The starting design is an antibody Fv that lies along an exposed strand of the cell division protein ZapA from Acidobacteriota. All structures and outcomes here come from computational prediction, with no laboratory measurement of binding.

Target: MSQEEVVTTTEVEIFGATYVLRSGQDREYLAALADEVDRRMCELSEHLEQVDPGRLAILVALNLADELTRNRKHYDGERGEIENRVTELTDRLAEALEG

Starting design: VH: QVQLLESGGGLVQPGRSLRLSCAASGFTISSAGIHWVRQPPGKGLEWVSGSTRGRGKIVYADSVKGRFTISRDSAKNSLHLQMNSLRVEDTALYYCAKSTIVVDLDTFEGELRVIWGQGTMVTVSS VL: AIRMTQSPSSLSASVGDRVTITCRASQSISSYLNWYQQKPGKAPNLLIYAASSLASGVPSRFSGSGSGTDFTLTISSLQPEDFATYYCQQELSAPWTFGGGTKVEIK

Numbering is sequential along each chain. Binder residues are marked heavy or light, and all others belong to the target.

In CDR-H3, heavy I101, V103 and L105 form backbone hydrogen bonds along T18, V20 and R22, while their side chains cover Y19, L21 and L30. In CDR-H2, heavy R53 rests on F15 and P53, heavy G54 pairs with the F15 backbone, and heavy R55 forms a salt bridge with E46. CDR-H1 meets E13 and T18, and light Y32 hydrogen-bonds to D52 and the G54 backbone. This is the first working design, and each step is compared with the working design of the moment.

The first step, heavy A32V with heavy R53V, ranks lower. Heavy V32 adds packing on G16 and A17 but loses the backbone hydrogen bond to T18. Heavy V53 keeps F15 yet no longer reaches P53, and the heavy R55 salt bridge disappears. The lost contacts may outweigh the added packing.

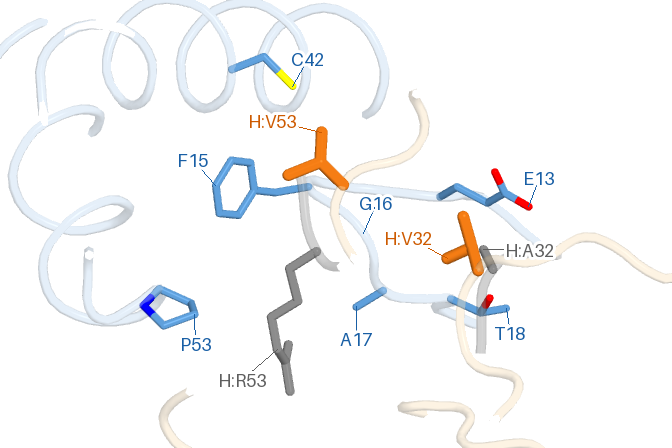
Heavy A32V and R53V near E13, F15, T18 and P53, with old side chains gray, new ones orange and target residues blue. Throughout, dashed lines are the polar contacts of just the one model drawn; the text counts only contacts that most of the models share.

Heavy A32S with heavy S99A leaves the ranking about level, and the working design stays. Heavy S32 only grazes E13, G16 and T18, where alanine packed and made a backbone hydrogen bond. Heavy position 99 skims T18 either way. These exchanges between small residues seem tolerated.

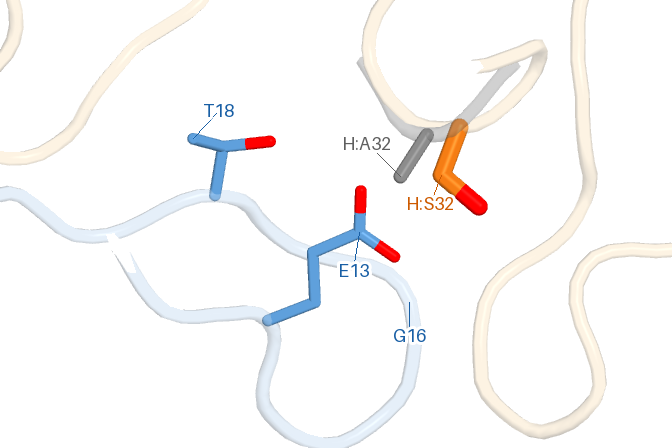
Heavy A32S beside E13, G16 and T18.

With heavy G54Y and heavy K98R, the design is a poorer predicted binder. Heavy R98 gains a salt bridge with E11, but heavy Y54 trades the backbone hydrogen bond with F15 for packing against it. Glycine can adopt conformations that other residues resist, which may matter in this loop.

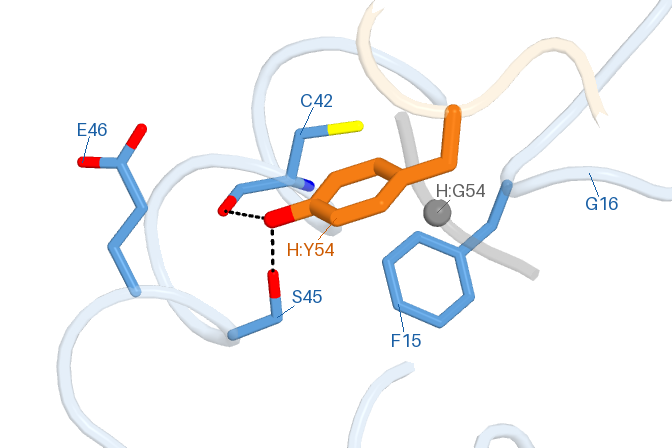
Heavy G54Y near F15, G16 and E46.

Heavy A32L and heavy S99N together rank higher and enter the working design. Heavy L32 packs on E13, though without alanine's backbone bond to T18, and heavy N99 still only brushes T18. Light S30 gains a hydrogen bond to D52. Leucine may cover the nonpolar stem of the glutamate better, but the pair shares the credit.

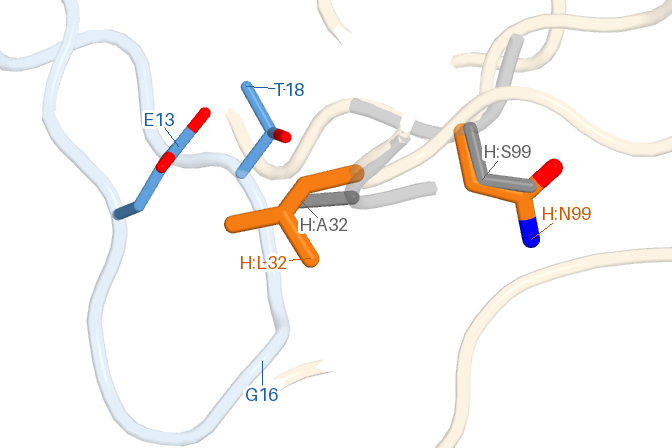
Heavy A32L and S99N with E13, G16 and T18.

The design carrying heavy S51G and heavy L105E is predicted to bind far more weakly, and it cannot be placed reliably on the target. Heavy S51 had little contact, whereas heavy L105 lay against L21 and S23. Putting a charge into that largely nonpolar contact is a plausible cause, although glycine could also loosen CDR-H2.

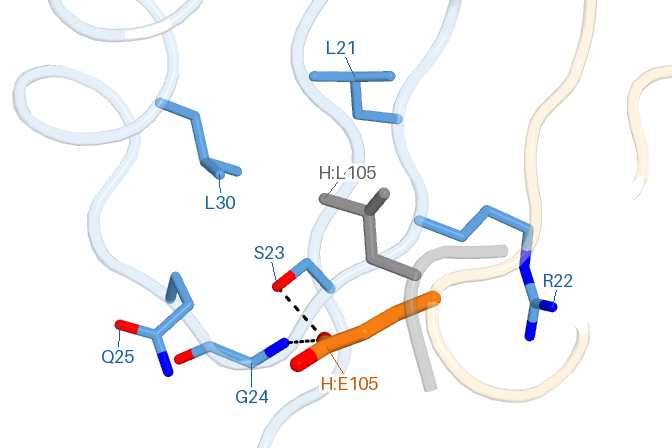
Heavy L105E near L21, S23 and L30.

Heavy T52E with heavy D106R gives a better predicted binder, and both are kept. Heavy position 52 remains at the fringe of G16. Heavy R106 reaches V7, where aspartate had no lasting contact, perhaps because its long aliphatic stem can lie against valine. Heavy L32 also gains G16, while light S30 lets go of D52.

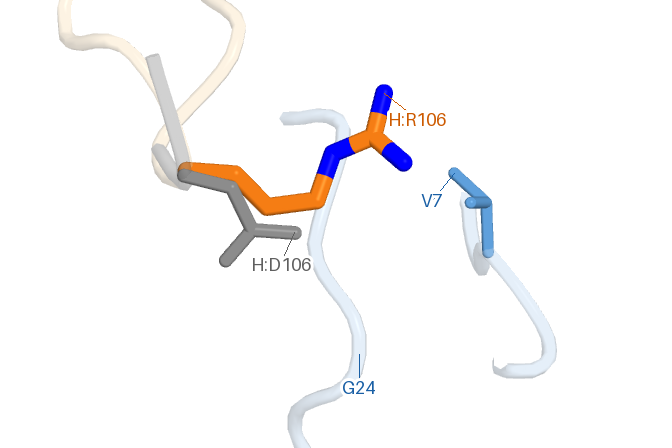
Heavy D106R with V7 and G24.

Next, heavy T100E and heavy L105I rank worse. Heavy I105 preserves the leucine's contacts, and heavy R106 gains a salt bridge with E5. Heavy E100 adds T18 to the threonine's packing on V20, but brings its negative charge close to E11. That repulsion is the likelier liability.

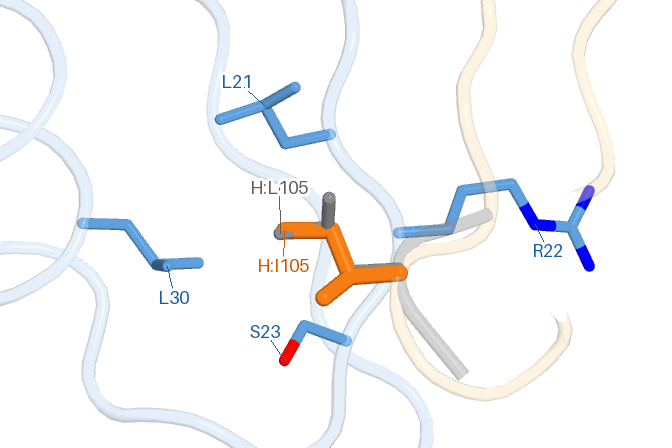
Heavy L105I against L21, R22, S23 and L30.

Heavy E52I with heavy T100S ranks much lower. Heavy I52 touches G16 as lightly as glutamate did, and heavy S100 gives up firm packing on V20. Both heavy L32's packing on G16 and heavy G54's backbone bond to it vanish. A disturbance around G16 could explain the drop, but neither substitution is isolated.

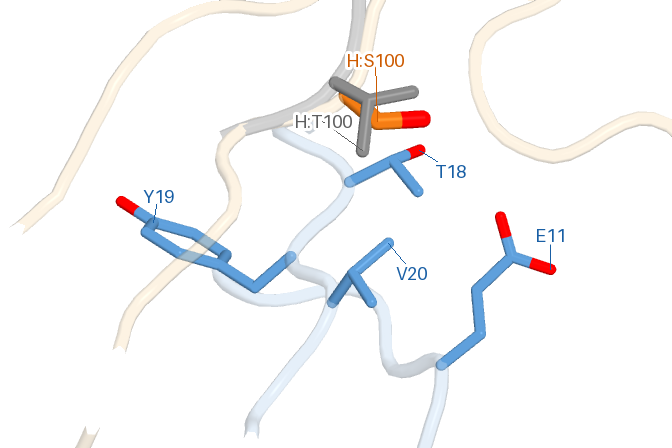
Heavy T100S near E11, T18 and V20.

Combining heavy R55N and heavy I101K weakens predicted binding. Heavy N55 loses both the packing on C42 and the E46 salt bridge, being shorter and uncharged. Heavy K101 keeps the backbone bonds and the Y19 contact, but heavy V103 slips off L21. The cost may therefore come from either loop.

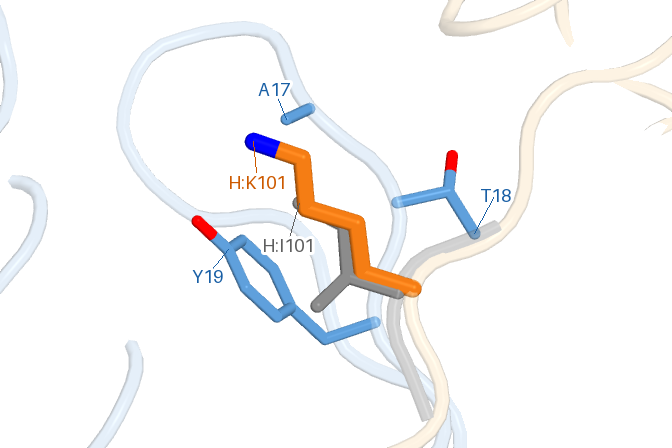
Heavy I101K beside A17, T18 and Y19.

Heavy L32A and heavy R106D, both returns to starting residues, rank lower. Heavy A32 holds E13 and T18, as leucine does in the working design, but misses G16. Heavy D106 loses V7 and merely grazes R22 and G24. This suggests that at least one of the two longer side chains contributed to the earlier gains.

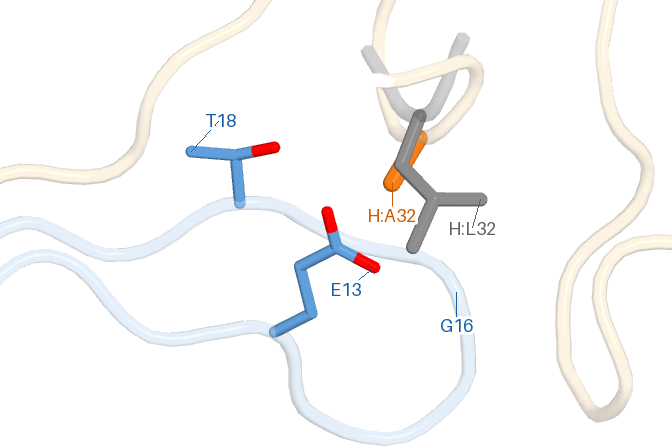
Heavy L32A with E13, G16 and T18.

Heavy L32P together with heavy I101P makes a much poorer predicted binder. Heavy P32 packs more widely, adding A17 and T18. Heavy P101, however, has no amide hydrogen to donate, and its backbone bond with T18 is gone. So are the links from heavy S30 to E13, heavy K98 to E11 and heavy V103 to L21. Extra packing apparently cannot make up for disrupted strand pairing and these other losses.

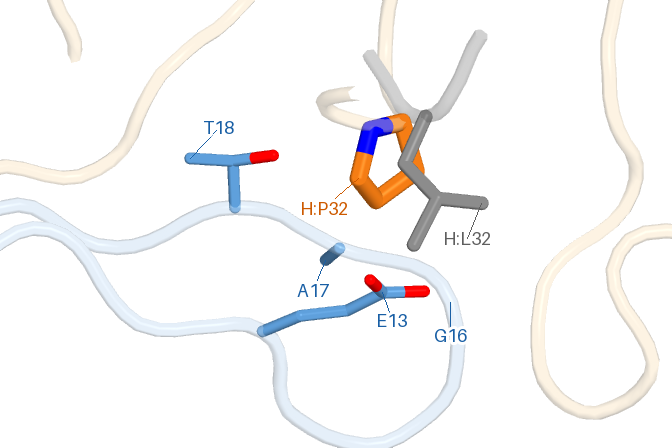
Heavy L32P against E13, G16, A17 and T18.

The step to heavy R55G and heavy N99Q ranks far worse. Heavy Q99 stays marginal to T18, while heavy G55 has no side chain to offer C42 or E46. Backbone bonds from heavy L32 to T18 and heavy G54 to G16 also go. This second removal of the arginine supports its role as an anchor, though both came with another substitution.

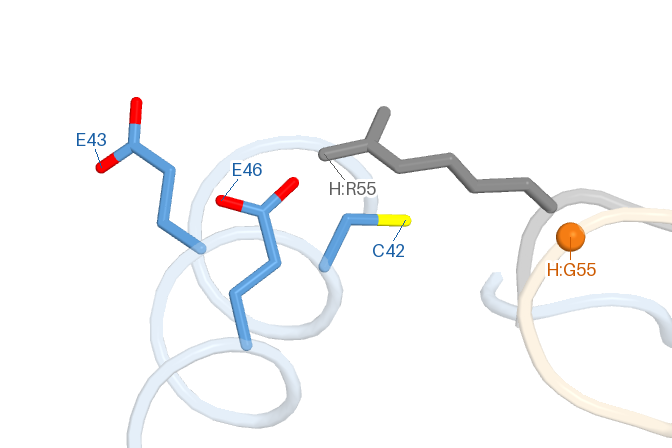
Heavy R55G near C42, E43 and E46.

With heavy K98A and light Y32W, predicted binding falls steeply and no dependable complex emerges. Alanine cannot replace the salt bridge from heavy K98 to E11. Tryptophan is bulkier than light Y32, which fitted against D52 and P53, and lacks its hydroxyl for hydrogen bonding to D52 and G54. Either change could be responsible.

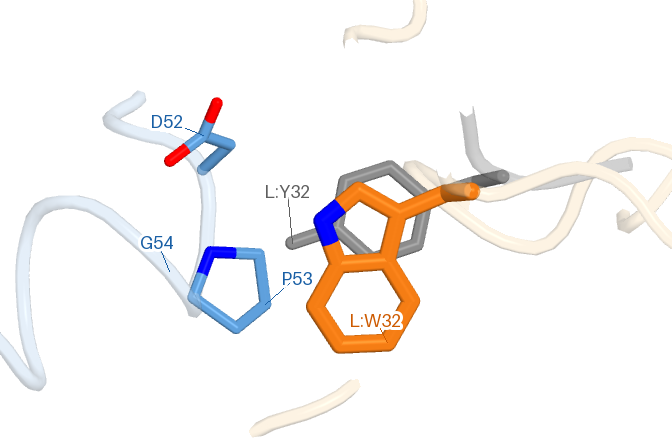
Light Y32W beside D52, P53 and G54.

Heavy I29S with heavy T100A ranks better and becomes the working design. Heavy position 29 makes no steady contact before or after, and heavy A100 only brushes T18 and V20, where threonine packed on V20. CDR-H1 shifts, however: heavy S30 and L32 move from E13 to E11, heavy L32 leaves G16, and heavy G33 makes a backbone hydrogen bond to T18. The benefit may lie in this reseating. Small size at heavy position 100 is not a sufficient explanation, given the serine variant.

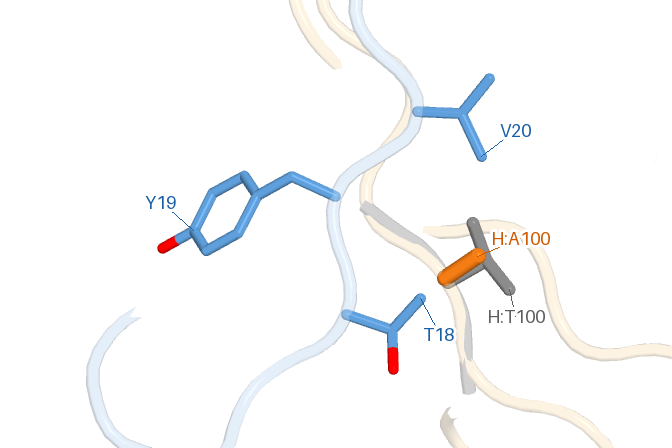
Heavy T100A near T18, Y19 and V20.

Heavy T28A and heavy G110L leave predicted binding essentially unchanged and are not retained. Heavy position 28 goes from skimming V20 to skimming E11, and heavy position 110 has no persistent contact. Heavy S30 gains a backbone bond to E11 while heavy L105 loses L21. Both substituted sites appear peripheral.

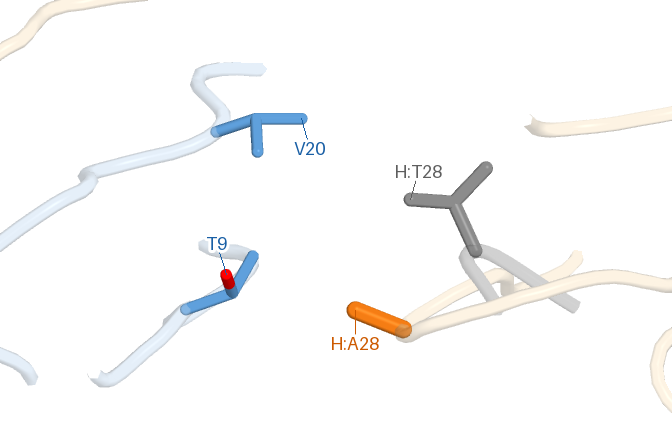
Heavy T28A with T9 and V20.

Heavy L32F paired with heavy I101F ranks lower. Heavy F32 packs on E13 and T18 instead of E11, and heavy F101 retains the isoleucine's backbone bonds and Y19 contact. Heavy V102 gains V20 and light S30 regains D52. The rings may undo the preceding reseating, but the contacts give no clear explanation.

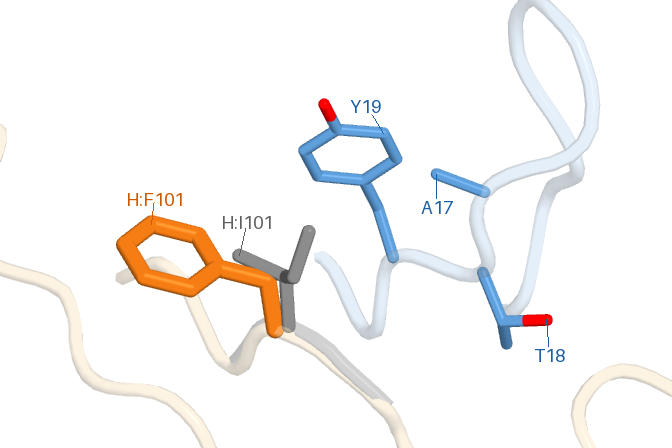
Heavy I101F beside A17, T18 and Y19.

The best design overall carries heavy I29S, A32L, T52E, S99N, T100A and D106R, with the light chain unchanged. It ranks far higher than the start, and its interface is predicted with moderate confidence. In this model heavy R106 no longer packs on V7 and lies near the like-charged R22, so its role remains uncertain.

Final design: VH: QVQLLESGGGLVQPGRSLRLSCAASGFTSSSLGIHWVRQPPGKGLEWVSGSERGRGKIVYADSVKGRFTISRDSAKNSLHLQMNSLRVEDTALYYCAKNAIVVDLRTFEGELRVIWGQGTMVTVSS VL: AIRMTQSPSSLSASVGDRVTITCRASQSISSYLNWYQQKPGKAPNLLIYAASSLASGVPSRFSGSGSGTDFTLTISSLQPEDFATYYCQQELSAPWTFGGGTKVEIK

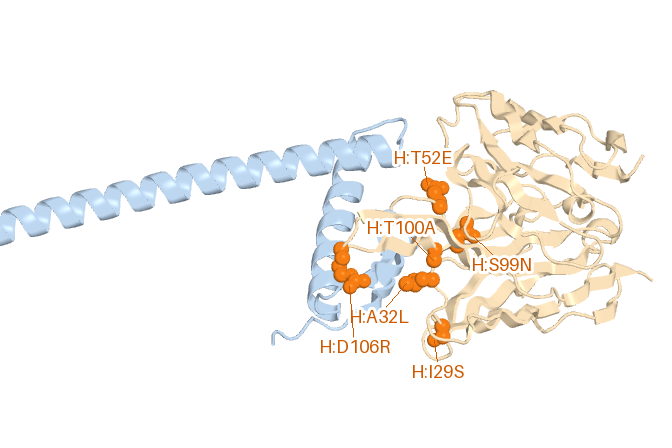
The final complex, with the target pale blue, the binder pale orange and side chains that differ from the start as orange spheres.

For this target, the predictions favor a binder that pairs its backbone with the strand from T18 to R22, presenting aliphatic side chains at heavy positions 101, 103 and 105 to Y19, L21 and L30. Around that core they favor positive charges at heavy R55 and K98 facing E46 and E11, a long side chain at heavy R53 spanning F15 and P53, and glycine at heavy position 54. Light Y32 suits the loop from D52 to G54, and the best model has leucine at heavy position 32 and alanine at heavy position 100.

The predictions disfavor proline or charge in the strand-pairing positions, an acid near E11, aromatic bulk at heavy positions 32, 54 and 101, and removal of the salt bridges. Because the substitutions came in pairs, each single preference remains an inference.